A binder to this site on the HPt domain-containing protein from Novosphingobium faced a mixed chemical problem. The largely helical surface set small alanines, a glycine and a proline beside leucines and acidic residues, so nonpolar patches had to be covered without stranding charges away from water or a partner.

Target sequence: MSWSTVSDLEDKLAPLRQRFLERLRGNLPALLALREDLEDEIARMELIAAAHKIAGMAGTMGYPELGAAARMLEEGLVYRPGETTMSRADIDKLTDCIRALIGKD

Starting nanobody sequence: QVQLQESGGGLVQAGGSLRLSCAGSGRFTSDLVVAWFRQAPGKEREFVSSIRLRSGTTVYRDSVKGRFTIARDNAANAVYLQMNSLKPEDTAVYYCAAYNLVSGETYWGQGTQVTVSS

Co-folded model of the target and the binder:
Amino acid sequence: MSWSTVSDLEDKLAPLRQRFLERLRGNLPALLALREDLEDEIARMELIAAAHKIAGMAGTMGYPELGAAARMLEEGLVYRPGETTMSRADIDKLTDCIRALIGKD
Amino acid sequence: QVQLQESGGGLVQAGGSLRLSCAGSGRFTSDLVVAWFRQAPGKEREFVSSIRLRSGTTVYRDSVKGRFTIARDNAANAVYLQMNSLKPEDTAVYYCAAYNLVSGETYWGQGTQVTVSS
Repeated sequence: MSWSTVSDLEDKLAPLRQRFLERLRGNLPALLALREDLEDEIARMELIAAAHKIAGMAGTMGYPELGAAARMLEEGLVYRPGETTMSRADIDKLTDCIRALIGKD
Repeated sequence: QVQLQESGGGLVQAGGSLRLSCAGSGRFTSDLVVAWFRQAPGKEREFVSSIRLRSGTTVYRDSVKGRFTIARDNAANAVYLQMNSLKPEDTAVYYCAAYNLVSGETYWGQGTQVTVSS
């Protein structure tokens, strides 16, 4: 792969990475709301979908810790649905990862 | 597509109150979380409050708890932010945002100015 080909790939990835980070910024208020609503099966389904999407994109965007946190949340919601205390902890880890990438708040 | 329009901003003395409205159109449905953000000049946009339209579950930033109340009117496709005991540090442009939890899409309004004078 030539030097110019590597530079071209980074140019194409930068806008995608920025759009991904902006989506995480919008996700944060929603994740915080769902954290308080885990007894609602629809909320659990929405969390699973959100976590799955984050996990699928995070590695490609260069954020493996974010991806791992999202996978942990998804797996807990899918395989241990009654463990709401653990699911809240998993959400807290995911939102901490998001805050670290986009800044506080 | 969701379209959002904020209203209700203005000038108010410290200690006063304002009620912001976020009117939604298009696919403004119960699977959204609607949030208020604010941005003061030279500062980053910051989260204020959110509400999950399906359940009515709310979240507040700590500095507005007890002073601000977010509420929904699903029949009117609207979300309100009641702001009481306003302080000069609440001065900002307030933005309404909606997040579709399944698609991951985010929609933003144009903003409404809130100015709190001492």

All structures and binding effects here were computed, and none was tested by experiment. Residues are numbered sequentially along each chain, without an antibody scheme. Each variant carried mutations in the binder and was compared with its parent, the best design so far, called the reference.

## Variant 1

Ala35 to Tyr and Arg54 to His were combined. Ala35, in CDR1, had touched target Pro29, while Arg54, in CDR2, lay against target Ile42 and formed a salt bridge with Glu46. The variant was predicted to associate less readily than the reference. It had no reliable pose, and either crowding by tyrosine or loss of arginine could have been responsible.

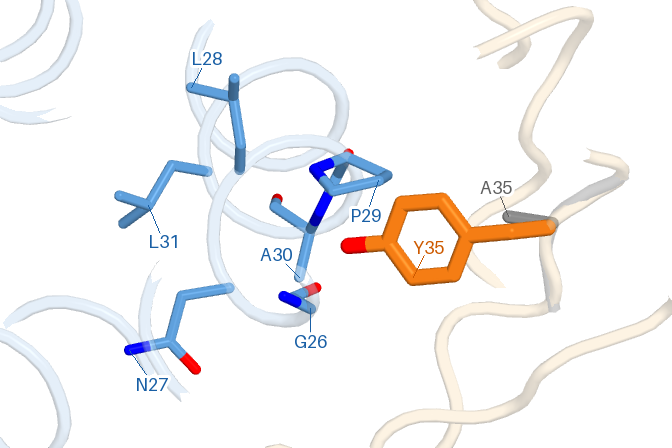
Ala35 to Tyr, overlaid on the reference pose near target Pro29, with the old side chain gray, the new orange and target residues blue. In every panel, a dashed line is a polar contact in that particular model; a bond that most other predictions lack is treated as absent in the text.

## Variant 2

Ser55 to Gly and Ser103 to Val replaced serines that hydrogen-bonded to target Asp37 and, through the backbone, Lys53, respectively. With these mutations, the binder was expected to bind less tightly. Its placement was uncertain, though losing the Ser55 hydroxyl offered a plausible cause.

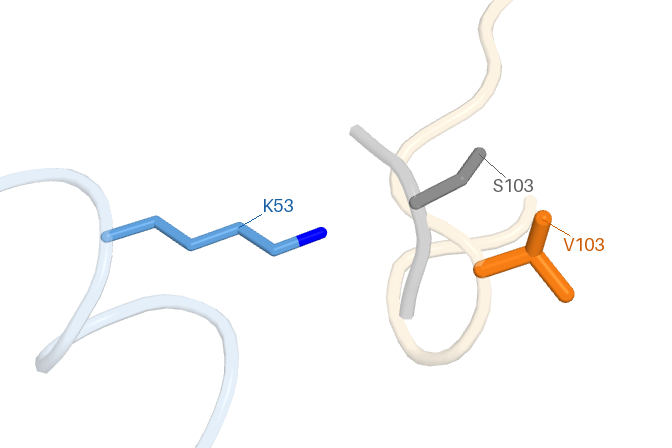
Ser103 to Val beside target Lys53.

## Variant 3

Tyr99 to Leu and Leu101 to Thr altered CDR3, where Tyr99 had covered target Gly26 and Leu101 had met target Ala30 and Leu34. When modeled, the pair appeared to impair binding. No dependable contacts emerged, but the smaller side chains may have covered the helix less fully.

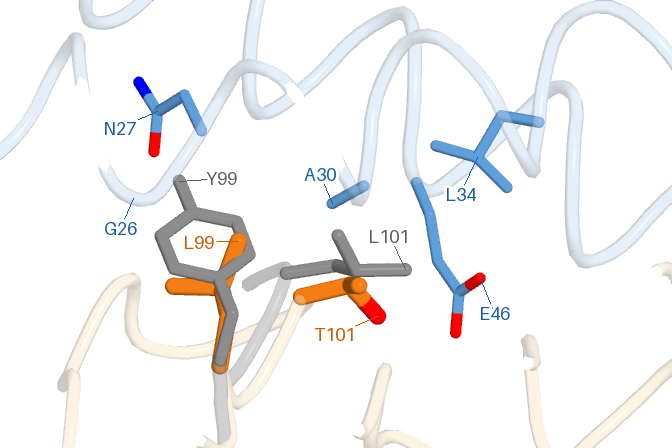
Tyr99 to Leu and Leu101 to Thr, overlaid near target Gly26, Ala30 and Leu34.

## Variant 4

Arg54 to Tyr alone replaced the partner of target Ile42 and Glu46. Following this mutation, the target was predicted to be bound worse than by the reference. The pose was unresolved, but a rigid, neutral ring perhaps suited this acidic neighborhood less than a flexible cation.

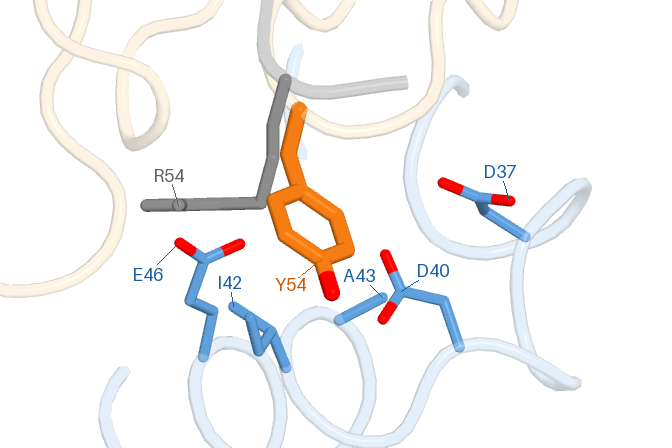
Arg54 to Tyr, overlaid near target Ile42 and Glu46.

## Variant 5

Ser50 to Glu accompanied Gly104 to Ala. Ser50 had only grazed target Pro29 and Ala33, and Gly104 target Arg23 and Lys53. The variant was predicted to associate less readily. Without a trustworthy pose, the cost of placing a carboxylate against nonpolar residues remained only a possible explanation.

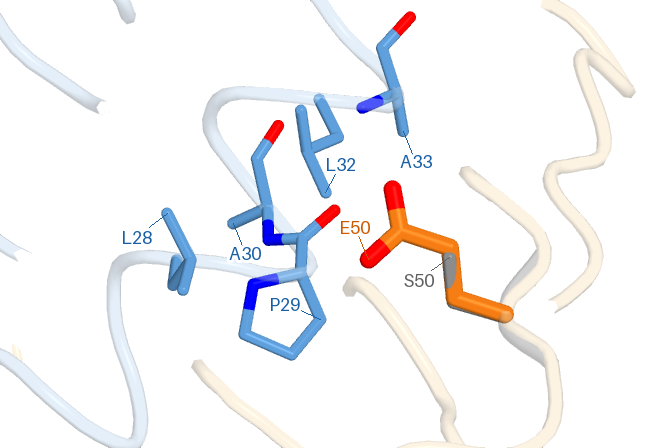
Ser50 to Glu, overlaid near target Pro29 and Ala33.

## Variant 6

Arg52 to Val was paired with Gly104 to Thr at the interface's edge. Arg52, in CDR2, had rested on target Leu34 and Ala43 and formed salt bridges with Asp37, Asp40 and Glu46. With both changes, the binder was expected to bind less tightly. New contacts were uncertain, but valine could not supply those salt bridges, a likely cost.

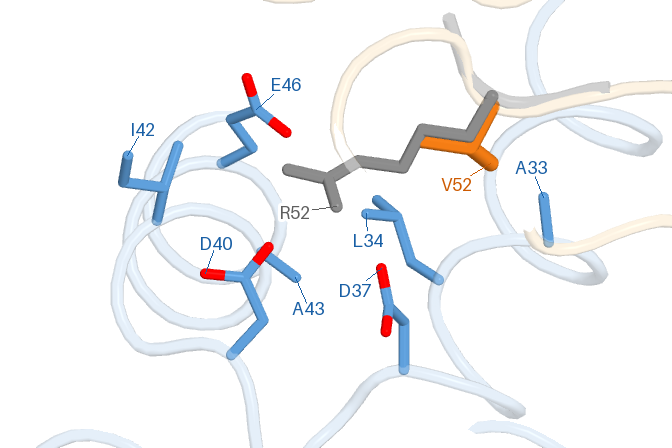
Arg52 to Val, overlaid near target Asp37, Asp40 and Glu46.

## Variant 7

Arg52 to Phe and Leu101 to Tyr put rings in place of residues that had both touched target Leu34. In the model, they appeared to impair binding. No clear pose emerged, and the loss of arginine's charge could not be separated from any effect of tyrosine.

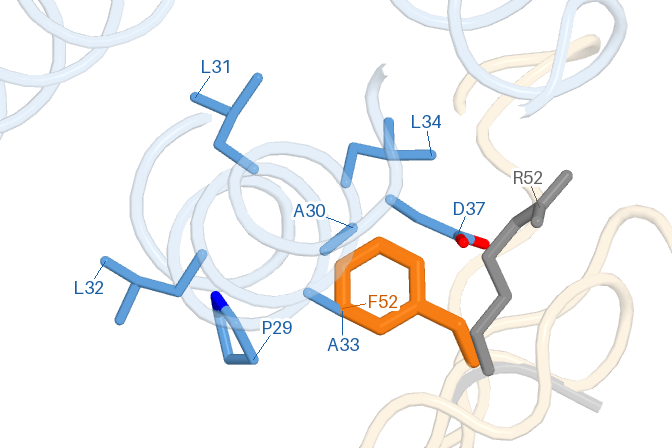
Arg52 to Phe, overlaid near target Ala33, Leu34 and Asp37.

## Variant 8

Val102 to Arg and Gly104 to Arg added positive charge to CDR3. The Val102 backbone had hydrogen-bonded to target Lys53, which Gly104 merely brushed. Following these mutations, the target was predicted to be bound far better, and this variant became the reference.

Arg104 lay against target Ala49, whereas Arg102 found no steady partner. Binder Val33 gained contact with target Pro29, and binder Phe47 with target Leu32. Binder Leu101 left target Ala30 and now rested on Glu46, binder Ser103 lost its hydrogen bond to target Lys53, and binder Asp31 approached the like-charged target Glu46. The interface seemed to have resettled, although these mixed changes did not clearly explain so large a gain, and neither mutation could be credited alone.

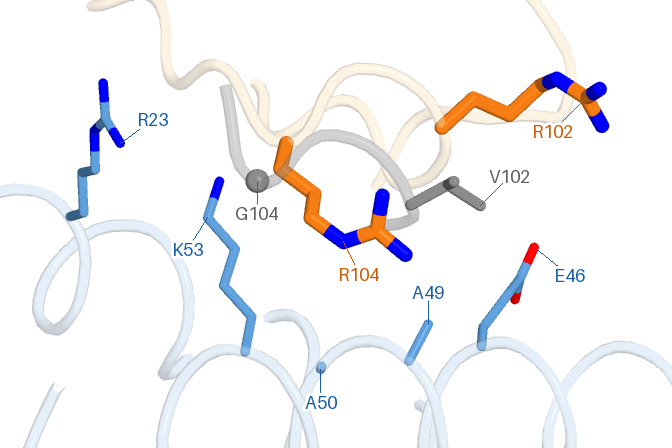
Val102 to Arg and Gly104 to Arg near target Ala49 and Lys53.

## Variant 9

Arg52 to Val and Leu101 to Phe changed the partner of the target's acidic cluster and the residue resting on its Glu46. The variant was predicted to associate far less readily than the new reference. It could not be placed reliably, but the lost salt bridges were again a likely cause.

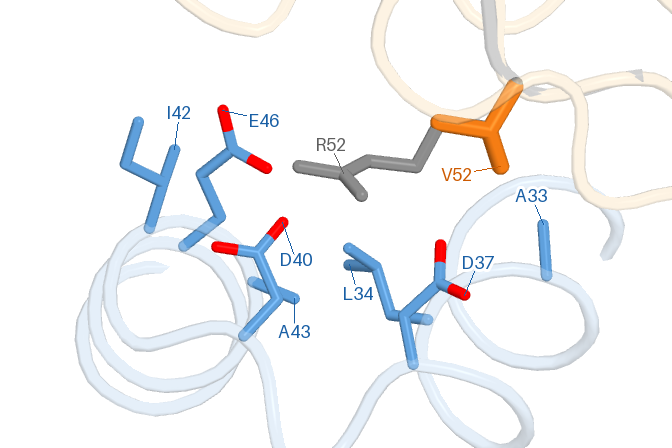
Arg52 to Val, overlaid near target Leu34, Asp37 and Asp40.

## Variant 10

Leu101 to Gly removed the side chain lying against target Glu46. With glycine there, the binder was expected to bind far less tightly. Although the pose was uncertain, this single mutation suggested a need for nonpolar bulk, or for a less flexible backbone.

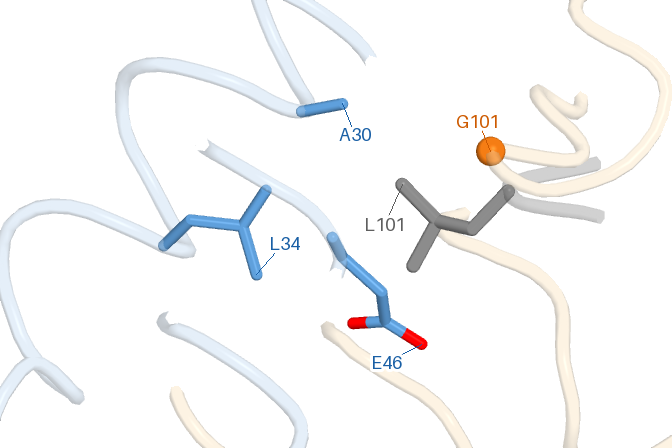
Leu101 to Gly, overlaid near target Ala30, Leu34 and Glu46.

## Variant 11

Leu101 to Arg exchanged that same neighbor of target Glu46 for a cation. The modeled change appeared to impair binding severely. No credible pose supported a new salt bridge, and nearby target Ala30 and Leu34 probably favored a nonpolar partner.

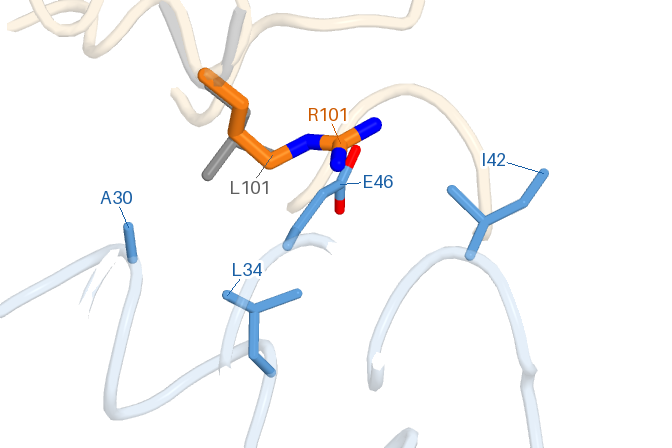
Leu101 to Arg, overlaid near target Leu34 and Glu46.

## Variant 12

Arg52 to Leu and Leu101 to Ile replaced the charge facing the target's acids and reshaped the contact with its Glu46. Afterward, the target was predicted to be bound far worse. Contacts were unresolved, but leucine presumably could not substitute for arginine's charge, and isoleucine's branching may also have mattered.

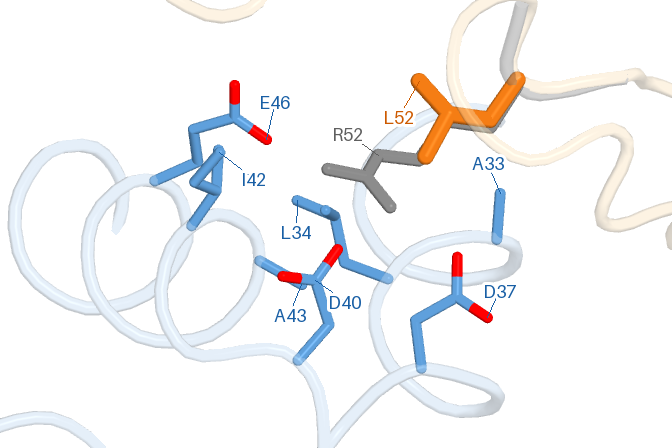
Arg52 to Leu, overlaid near target Asp37, Asp40 and Glu46.

## Variant 13

Arg54 to His was now made alone, in a reference where the arginine touched target Ile42 without bridging to Glu46. The variant was predicted to associate far less readily. No firm pose explained this, though arginine's reach or its general attraction to nearby acids may have been missed.

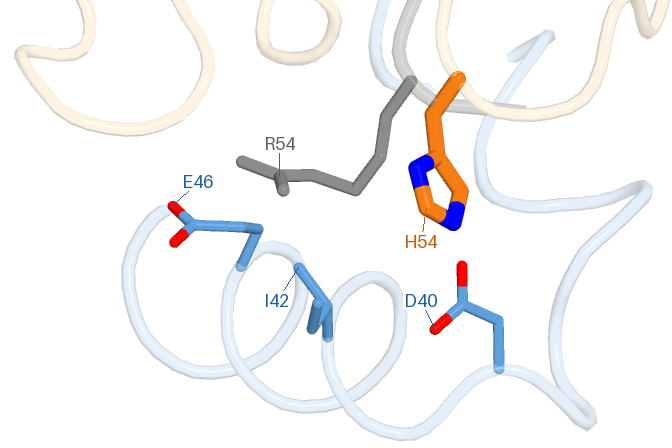
Arg54 to His near target Asp40, Ile42 and Glu46.

## Variant 14

Leu101 to Gly was joined by Glu105 to Asp. The leucine had met target Glu46, while the glutamate scarcely reached target Arg23. With both shortened, the binder was expected to bind far less tightly. Its position was uncertain, but glycine alone had sufficed for a large predicted loss.

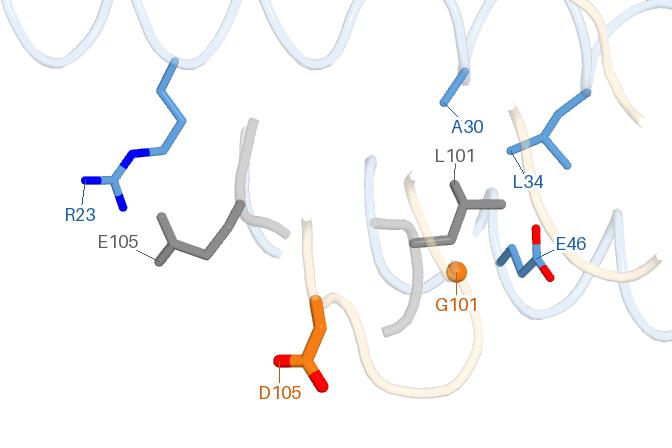
Leu101 to Gly and Glu105 to Asp near target Arg23, Leu34 and Glu46.

## Variant 15

Val33 to Ser and Leu101 to Tyr introduced hydroxyls. Val33, in CDR1, had covered target Pro29 and Ala30, and Leu101 target Glu46. In the model, the pair appeared to impair binding greatly. No reliable contacts emerged, and either hydroxyl might have been poorly accommodated on nonpolar surface.

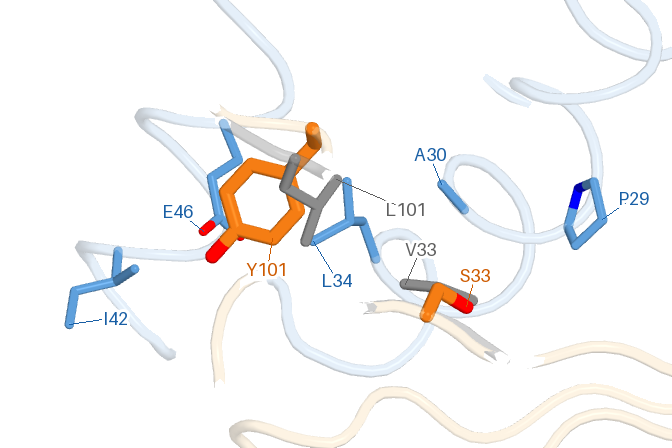
Val33 to Ser and Leu101 to Tyr, overlaid near target Pro29, Ala30 and Glu46.

## Variant 16

Arg52 to Val, facing the target's acids, was combined with Thr106 to His, where threonine had touched target Gly26. Following these mutations, the target was predicted to be bound far worse. The pose was undetermined, but the result resembled other losses of Arg52, leaving histidine's effect unknown.

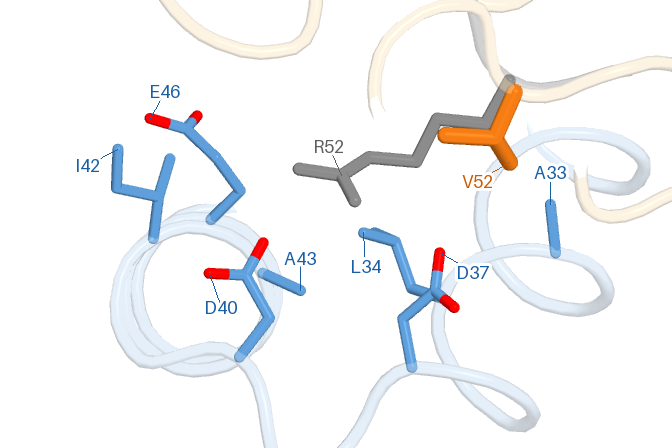
Arg52 to Val near target Asp37, Asp40 and Glu46.

## Variant 17

Ser30 to Asn changed a CDR1 residue with no persistent target contact. The variant was predicted to associate more readily and became the reference. Asparagine had no steady partner on the target either, so the contacts did not explain the gain.

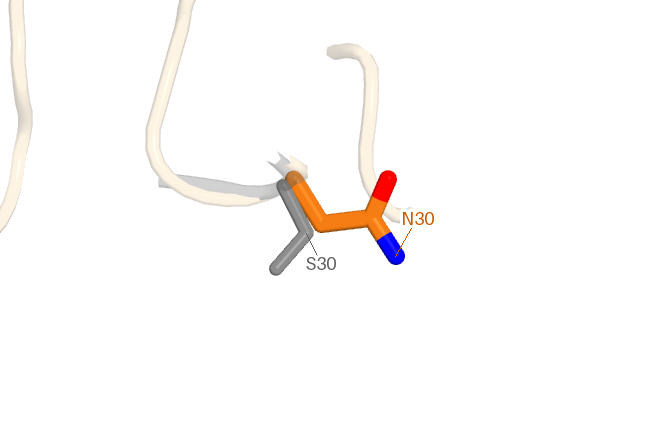
Ser30 to Asn, with no target residue near enough to draw.

## Variant 18

Leu101 to Phe, on its own, enlarged the side chain resting on target Glu46. With phenylalanine, the binder was expected to bind more tightly, and the mutation was kept. The ring retained that contact and also reached target Ala30 and Leu34, although binder Tyr99 lost a hydrogen bond to target Asn27. Broader nonpolar packing probably outweighed that loss, which also pointed to Arg52 to Val as the liability in variant 9.

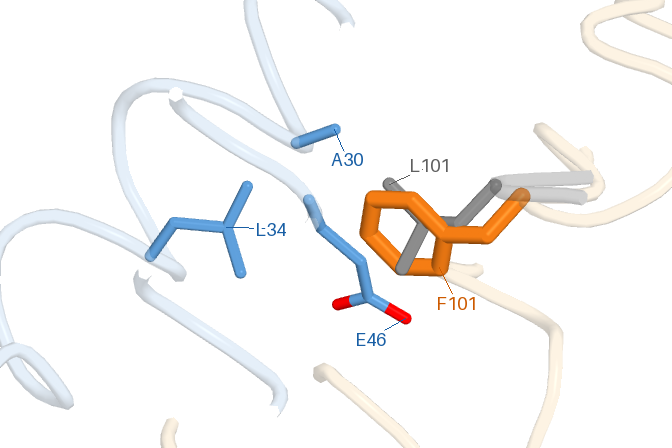
Leu101 to Phe beside target Ala30, Leu34 and Glu46.

## The resulting design

The best design, variant 18, carried Ser30 to Asn, Leu101 to Phe, Val102 to Arg and Gly104 to Arg, and was predicted to bind far better than the starting nanobody.

Its sequence: QVQLQESGGGLVQAGGSLRLSCAGSGRFTNDLVVAWFRQAPGKEREFVSSIRLRSGTTVYRDSVKGRFTIARDNAANAVYLQMNSLKPEDTAVYYCAAYNFRSRETYWGQGTQVTVSS

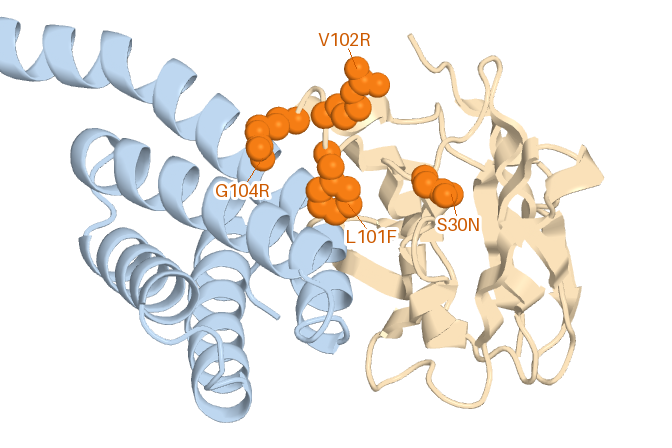
The whole complex, with the target pale blue, the binder pale orange and the mutated side chains as orange spheres.

The predictions favored a nonpolar surface over the target helix, with binder Val33, Ala35, Phe37, Phe47, Val59 and Tyr99 covering target Pro29, Ala30, Leu32 and Ala33. Framework Glu44, Arg45 and Trp108 of the binder engaged target Arg25. Binder position 101 favored a large hydrophobic side chain, with phenylalanine ahead of leucine, and glycine or arginine far behind. Asn30 and the Arg102 and Arg104 pair were also favored in the binder, for less evident reasons.

At the acidic patch, the predictions favored keeping binder Arg52 against target Asp37 and Asp40, with binder Ser55 and Thr57 hydrogen-bonding to that same Asp37, and binder Arg54 over target Ile42. They argued against histidine or tyrosine at position 54 and against uncharged residues at position 52, although the latter were only ever tried alongside another mutation.